# Reshaping a nanobody against a bacterial DUF433 protein

A tryptophan, with its broad indole ring, sits in a loop of the site studied here, near a pair of helices that offer both hydrophobic and acidic side chains. The target was a bacterial DUF433 domain-containing protein, possibly just one domain of it, and the binder was a nanobody. All structures and binding effects were computed rather than measured, and may be mistaken.

Target sequence: MNMNPIIKHISVNPNVCFGKPCIHGTRIWVSLILDFLANGTTIQEILEEYPQLSMEDIYAVFAYGAEMSRQRYVELPFEVVA

Starting nanobody: QVQLVESGGGLVQAGGSLRLSCAASERISSFGIMGWFRQAPGKEREFVAAILRLGGRTDYADSVKGRFTISRDNNKNTISLQMNSLKPEDTAVYYCAAGRVPYGDYSPEEYDHWGQGTQVTVSS

Folding the sequences together gives this model.
Amino acid sequence: MNMNPIIKHISVNPNVCFGKPCIHGTRIWVSLILDFLANGTTIQEILEEYPQLSMEDIYAVFAYGAEMSRQRYVELPFEVVA
Amino acid sequence: QVQLVESGGGLVQAGGSLRLSCAASERISSFGIMGWFRQAPGKEREFVAAILRLGGRTDYADSVKGRFTISRDNNKNTISLQMNSLKPEDTAVYYCAAGRVPYGDYSPEEYDHWGQGTQVTVSS
Repeated sequence: MNMNPIIKHISVNPNVCFGKPCIHGTRIWVSLILDFLANGTTIQEILEEYPQLSMEDIYAVFAYGAEMSRQRYVELPFEVVA
Repeated sequence: QVQLVESGGGLVQAGGSLRLSCAASERISSFGIMGWFRQAPGKEREFVAAILRLGGRTDYADSVKGRFTISRDNNKNTISLQMNSLKPEDTAVYYCAAGRVPYGDYSPEEYDHWGQGTQVTVSS
């Protein structure tokens, strides 16, 4: 069973993100966004700092965290680097 | 043109302490990430510490956690690296670096501006 929001917004690419989950189309690590949120940075502050990100990207980060906390396999698409 | 100037390097015996400082030619609040890298002879430049604009978050390489502390002083427009319990393997040229926003990997590509470096030598 695949999580459609995660597939659309989170990807891996060894050449872009060192094989770590990133926001699709960017070099921004999912873990960085989670770290900001865990330390009290608001979603609004993140979106102002990273204008290329959308609310849908943030929701995908939350969905990814939820699936990982369930210890489920999450298949992420590879992003082609231009 | 942004300039970063490191100071505070030198020779110190193992177990000792040094404090590095980095002065910037523009307001450091304009950078989403600032930090320190180091490069020992024959090795690749490696991440040491970073301080982020958002939330004041700091992060450290595992090899220096608990011994090094990065800090920011907006009034002096500097960042600093307090290095305690120094070991000979900390011997390197230390570089100050600054970038617009972090990506999370702390690779050199996150940083747009670099200082010229200051030598730290730790003798046994």

Numbering runs sequentially along each chain and follows no antibody convention. The nanobody initially met the target through its CDR2 and CDR3 loops. Each variant was built on the best design so far, and its substitutions, always in the binder, were kept only if predicted binding improved.

## Gly104Ile

Gly104, in CDR3, only grazed the target's Trp29 and Leu32. The Gly104Ile variant was compared with the starting design, and its predicted binding was worse. It could not be placed reliably on the target. Glycine allows backbone angles that other residues resist, and the loop may have needed that freedom.

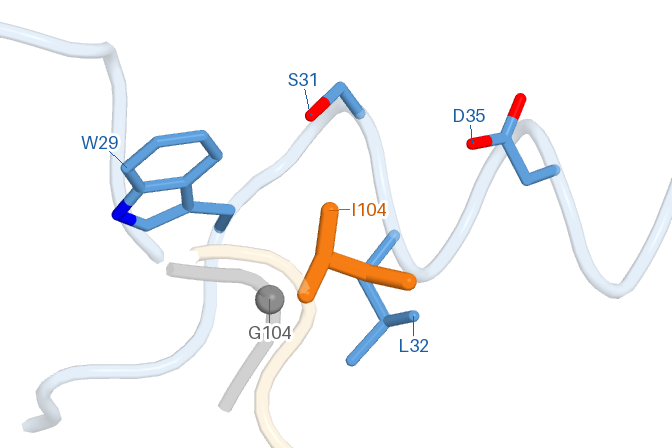
Gly104Ile near the target's Trp29 and Leu32, with the old side chain in gray, the new one in orange and target residues in blue. Here and below, any dashes link polar atoms that lie close in one sampled model; the text counts only contacts that most of the models share.

## Pro102Asn and Asp105Met

In CDR3, Pro102 rested on the target's Leu32 and made a backbone hydrogen bond to Tyr50, while Asp105 lay against Phe18 and Trp29 and formed a salt bridge with Arg27. The pair was predicted to weaken binding greatly, and no dependable complex emerged. A polar amide beside leucine or the lost charge pair could have been responsible.

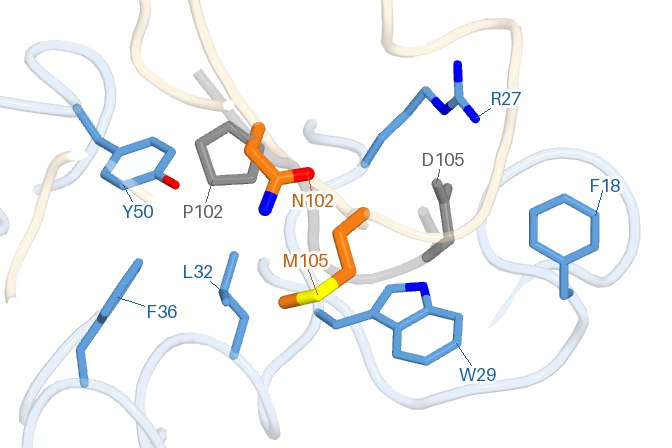
Pro102Asn and Asp105Met with the target's Phe18, Arg27, Trp29, Leu32 and Tyr50.

## Ile33Leu and Leu52Ile

Ile33, in CDR1, had no lasting contact with the target, and Leu52, in CDR2, leaned on the target's Phe36. In terms of predicted binding, these substitutions made the nanobody superior, and both were kept.

Leu33 stayed clear of the target and Ile52 still met Phe36. Elsewhere, the binder's Arg57 gained contact with Phe36, and its Arg100 hydrogen-bonded to the backbone of the target's Glu49. Shifting the branch points of these side chains may have subtly repositioned the loops, though neither change was tested alone.

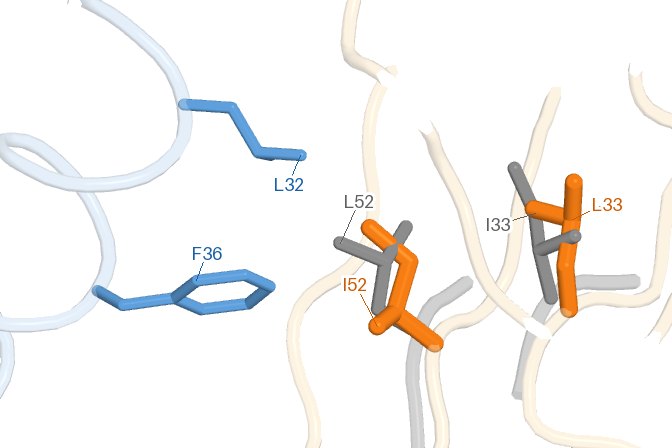
Leu52Ile and Ile33Leu with the target's Leu32 and Phe36.

## Tyr103Arg

Tyr103, in CDR3, lay against the target's Arg27 and Ile28, and its backbone hydrogen-bonded to that of Trp29. Set against the best design so far, the Tyr103Arg variant was judged far worse in modelled binding. Its position on the target became uncertain, plausibly because a flexible, positively charged side chain had replaced a flat ring next to the target's own arginine.

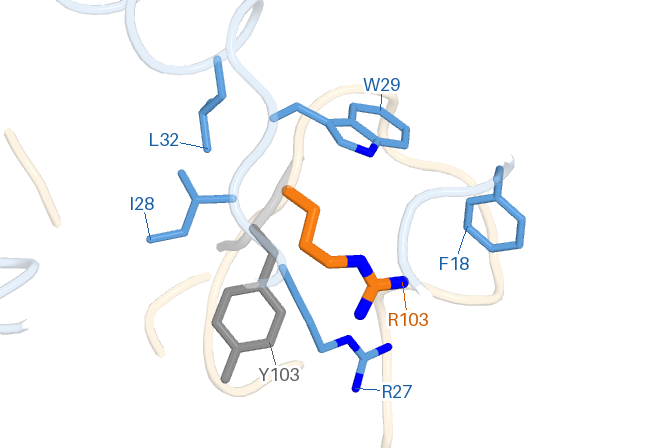
Tyr103Arg beside the target's Arg27, Ile28 and Trp29.

## Gly32Asn and Tyr103Trp

The binder's Gly32, in CDR1, just brushed the target's Glu49, while Tyr103 held the stretch from Arg27 to Trp29. These substitutions sharply weakened predicted binding and left no well-defined complex. Tryptophan is aromatic too but may have been the wrong shape, or the new asparagine may have disturbed CDR1.

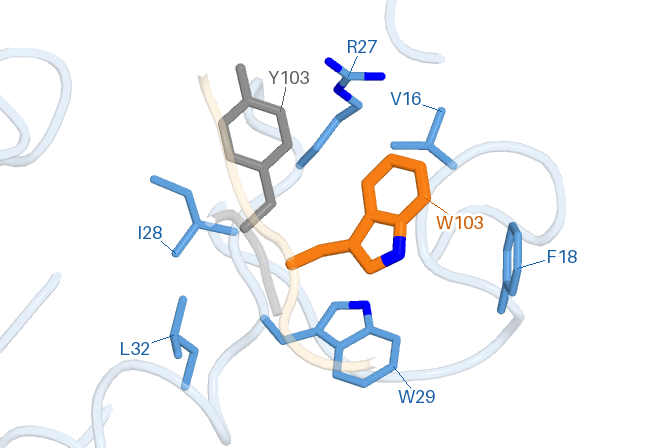
Tyr103Trp with the target's Arg27, Ile28 and Trp29.

## Val101Ala and Glu110Leu

In CDR3, Val101 sat against the target's Glu49 and Tyr50, and Glu110 lightly touched Arg27. The pair made the nanobody a poorer binder in the prediction. It docked differently, with Ala101 making a backbone hydrogen bond to the target's Asn39 and Leu110 finding no regular partner. Valine's bulk may have helped hold the original orientation.

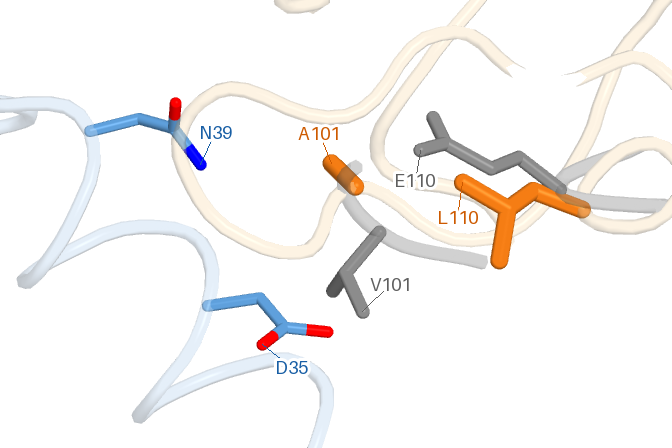
Val101Ala and Glu110Leu, shown with the target's Asp35 and Asn39.

## Ile52Lys and Arg100His

Ile52 contacted the target's Phe36, and Arg100, in CDR3, hydrogen-bonded to the backbone of Glu49. This variant's computed binding was judged much worse, and no trustworthy arrangement was found. Lysine brought a charge to a hydrophobic contact, and histidine lacks arginine's reach, so either could have done harm.

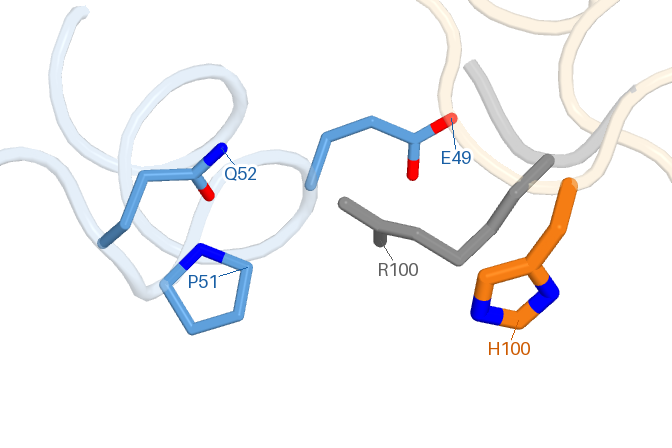
Arg100His near the target's Glu49, Pro51 and Gln52.

## Pro102Tyr

Pro102 still touched the target's Leu32 and made its backbone hydrogen bond to Tyr50. Pro102Tyr strengthened predicted binding and was carried forward.

Tyr102 preserved both interactions and also reached the target's Phe36, so its larger ring probably covered hydrophobic surface that proline could not. The surroundings adjusted too. The binder's Glu110 gained a salt bridge with Arg27, Ile52 largely withdrew from Phe36, and Arg57 lost its packing and salt bridge with the target's Asp35. A net gain can come at the cost of individual contacts.

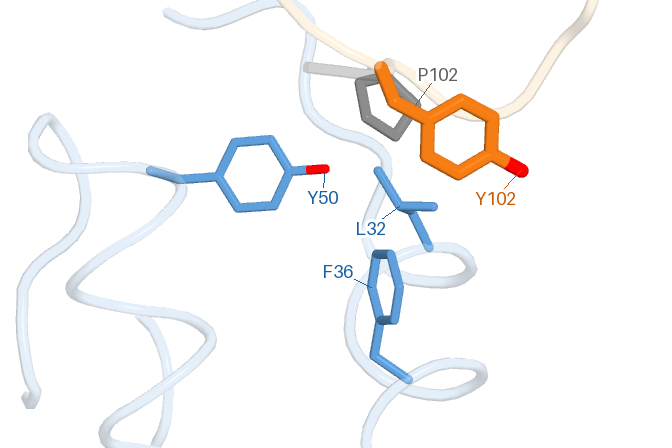
Pro102Tyr with the target's Leu32, Phe36 and Tyr50.

## Arg53Trp and Tyr103Asp

Arg53, in CDR2, formed a salt bridge with the target's Glu49, and Tyr103 rested on Arg27 and Ile28. For binding, the pair presumably left the nanobody far inferior, as the model could not settle on a complex. A charge pair and an aromatic contact were removed together, and offering aspartate to the target's arginine apparently did not compensate.

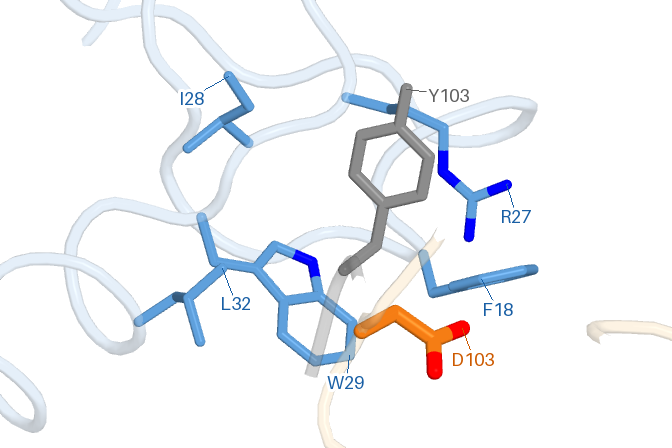
Tyr103Asp near the target's Arg27 and Ile28.

## Leu54Asn and Tyr103Trp

Leu54, in CDR2, nestled among the target's Phe36, Thr41, Glu45, Ile46 and Glu49, while Tyr103 met Arg27 and Ile28. Compared with the best design so far, this variant was predicted to bind far worse. Its placement was unreliable. Asparagine is close to leucine in size but poorly suited to a partly hydrophobic niche, although Tyr103Trp may have been damaging by itself.

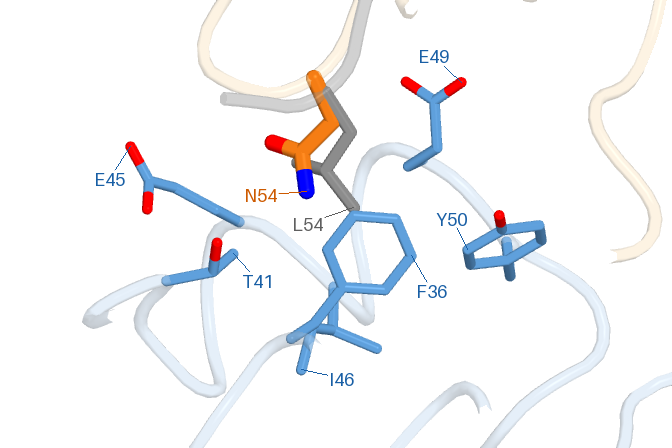
Leu54Asn among the target's Phe36, Thr41, Glu45, Ile46 and Glu49.

## Leu54Tyr and Glu110Tyr

Leu54 filled the niche beside the target's Phe36 and Ile46, and Glu110 now paired with Arg27. Replacing both with tyrosine greatly weakened modelled binding, leaving no convincing docked structure. The ring may have been too large for the niche, and tyrosine could not reproduce the salt bridge.

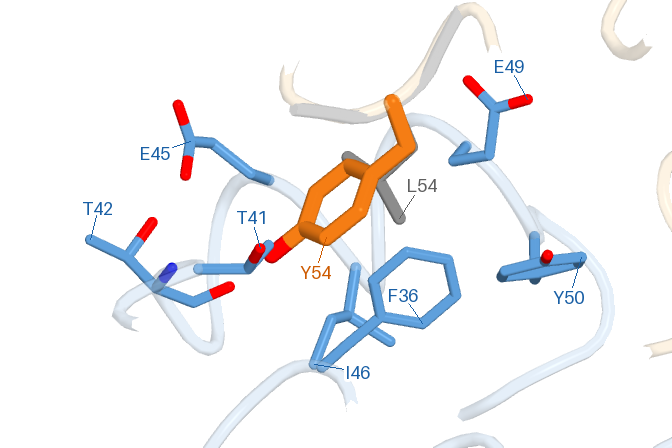
Leu54Tyr with the target's Phe36, Thr41, Ile46 and Glu49.

## Ile52Tyr and Leu54Ile

Ile52 by now only skimmed the target's Phe36, whereas Leu54 lay firmly against it and the nearby Ile46. These substitutions made the nanobody much inferior in expected binding, and its orientation was unresolved. The bulky tyrosine, which may have crowded the interface, was the likelier cause, but the pair could not prove it.

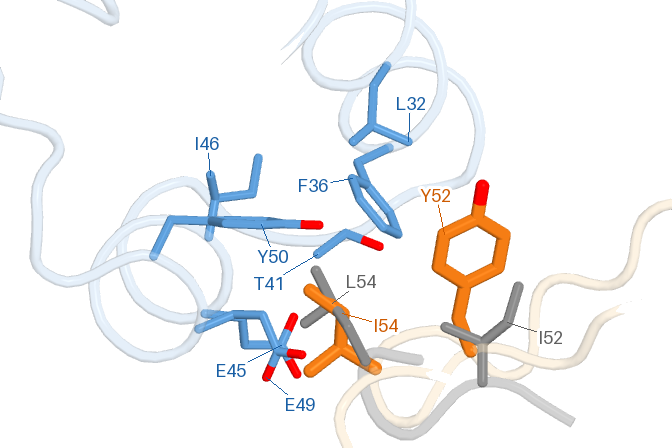
Leu54Ile and Ile52Tyr near the target's Leu32, Phe36 and Ile46.

## Tyr103Gly and Asp105Val

Tyr103 lay on the target's Arg27 and Ile28, while Asp105 retained only a faint touch on Arg27 and Trp29. The variant's predicted binding was judged far worse, with no credible complex. Since aspartate had little contact left to lose, removing the tyrosine side chain seemed the more probable cause.

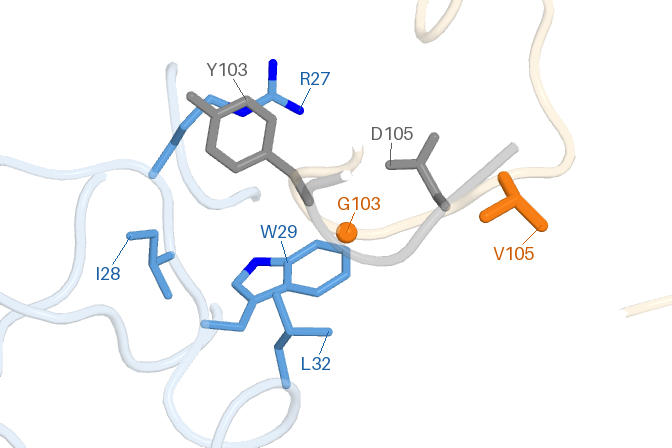
Tyr103Gly and Asp105Val beside the target's Arg27, Ile28 and Trp29.

## Arg57Asn and Tyr103Phe

Arg57, in CDR2, grazed the target's Phe36 and Asn39, and Tyr103 contacted Arg27 and Ile28. The two substitutions were predicted to weaken binding severely, and the nanobody had no clear position. Phenylalanine lacks only tyrosine's hydroxyl, so that group may matter, or Asn57 may have been at fault. The known contacts did not explain so large a loss.

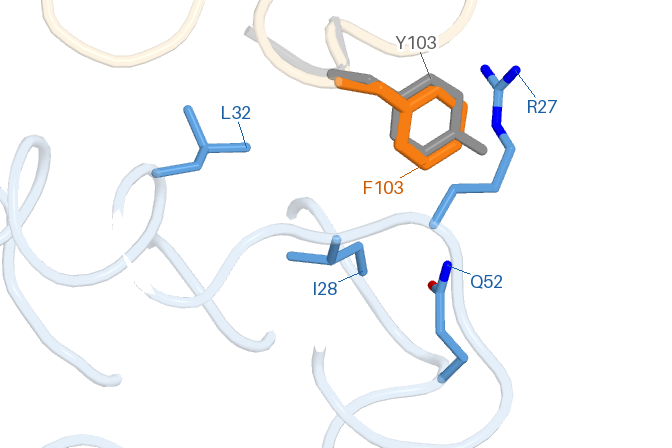
Tyr103Phe with the target's Arg27, Ile28, Leu32 and Gln52.

## Tyr102Pro and Tyr103Asp

Tyr102 engaged the target's Leu32, Phe36 and Tyr50, and Tyr103 covered Arg27 and Ile28. In computed binding, this pair left the nanobody far behind the best design so far. No reliable complex formed, probably because restoring proline undid an earlier gain while the neighboring ring was also lost.

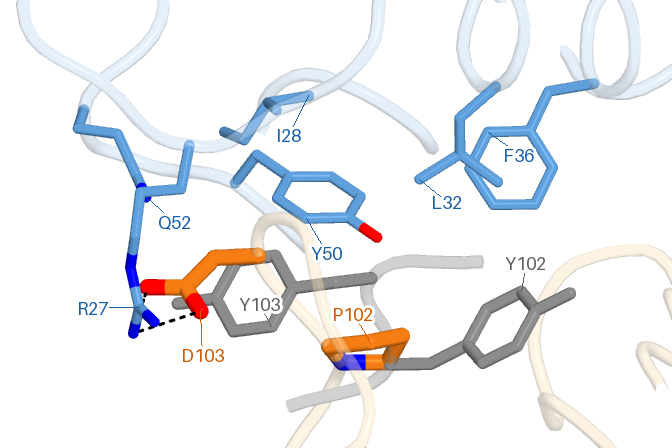
Tyr103Asp and Tyr102Pro with the target's Arg27, Ile28, Leu32, Phe36 and Tyr50.

## Gly104Phe

Gly104 still made only glancing contact with the target's Trp29 and Leu32. The Gly104Phe variant was judged worse in predicted binding, even though Phe104 reached the target's Cys17, Phe18, Arg27 and Trp29. The added contacts did not account for the result. As with isoleucine, a side chain here may have strained a loop shape that favors glycine.

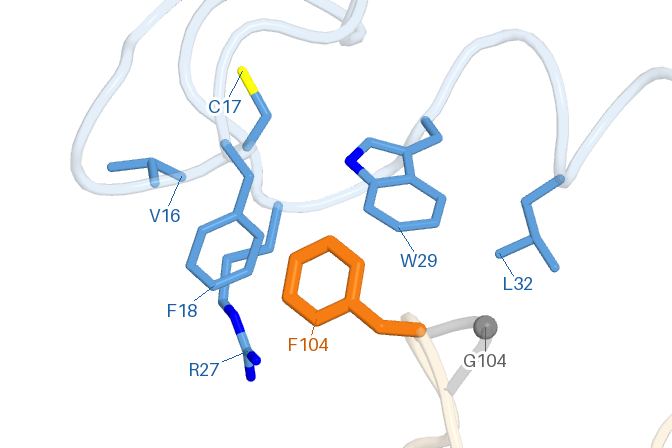
Gly104Phe with the target's Cys17, Phe18, Arg27 and Trp29.

## Arg57Tyr and Asp105Met

Both old residues were loosely engaged, Arg57 with the target's Phe36 and Asn39, and Asp105 with Arg27 and Trp29. Together the substitutions strengthened predicted binding, and both were kept.

Tyr57 settled against Phe36 and Asn39 and hydrogen-bonded to Thr41 and the Asn39 backbone. Met105 lay against Phe18 and Trp29, aromatic partners that suit its flexible, sulfur-containing side chain. Either substitution or both could have supplied the gain. Asp105Met had earlier fared badly, but it was then paired with Pro102Asn and removed a salt bridge that had since faded.

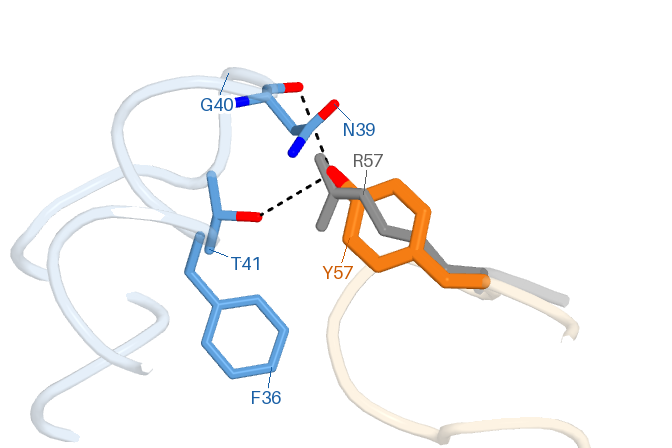
Arg57Tyr with the target's Phe36, Asn39 and Thr41.

## Leu54Ile and Tyr111Phe

Leu54 occupied its niche among the target's Phe36, Thr41, Glu45, Ile46 and Glu49, while Tyr111, in CDR3, had no persistent contact. The pair left the nanobody about on par in predicted binding and was not kept. Ile54 retained those partners except Glu45, and Phe111 stayed off the target. The niche apparently accepted either isomer, supporting the suspicion that Ile52Tyr caused the earlier loss.

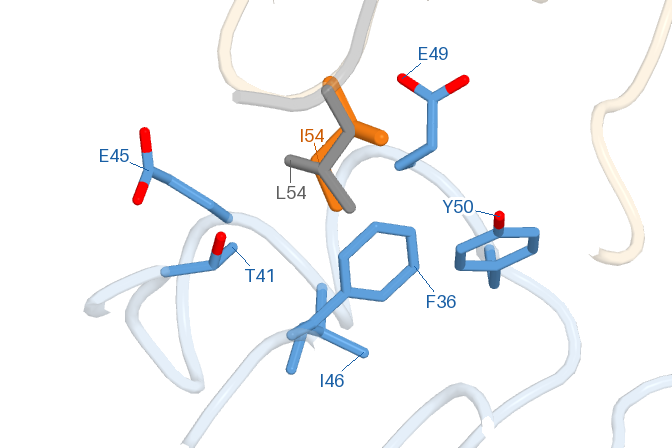
Leu54Ile among the target's Phe36, Thr41, Glu45, Ile46 and Glu49.

## The resulting design

The best design overall carried Ile33Leu, Leu52Ile, Arg57Tyr, Pro102Tyr and Asp105Met. It was predicted to bind far better than the starting nanobody, with moderate confidence in the modelled interface.

Final nanobody: QVQLVESGGGLVQAGGSLRLSCAASERISSFGLMGWFRQAPGKEREFVAAIIRLGGYTDYADSVKGRFTISRDNNKNTISLQMNSLKPEDTAVYYCAAGRVYYGMYSPEEYDHWGQGTQVTVSS

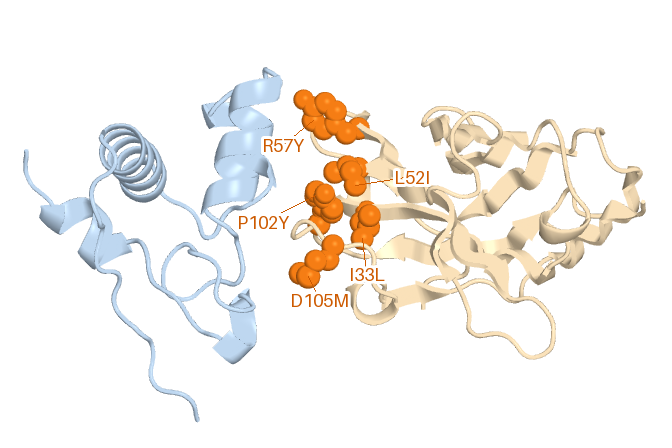
The whole final complex, with the target in pale blue, the binder in pale orange and the side chains that differ from the start as orange spheres.

## What this target wants from a binder

The predictions favored covering the target's helical surface around Leu32 and Phe36 with rings and aliphatic side chains. Binder Tyr102 spanned both residues and had the clearest support, having been introduced alone. Leucine or isoleucine at binder position 54 fitted beside the target's Phe36 and Ile46, Tyr57 combined packing with hydrogen bonds to Asn39 and Thr41, and Val101 lay against Tyr50.

On the target's loops, the models favored binder Tyr103 against Arg27 and Ile28, and Met105 against Phe18 and Trp29. Complementary charges completed the interface, with binder Arg53 facing Glu49 and Glu110 facing Arg27.

The predictions argued most consistently against replacing the binder's Tyr103, even with another aromatic residue, although only arginine was tested there alone. They also disfavored bulky side chains in place of Gly104. More tentatively, since the evidence came from paired substitutions, they advised against lysine or tyrosine at position 52, asparagine or tyrosine at 54, asparagine at 102, and giving up the salt bridges at 53 and 110.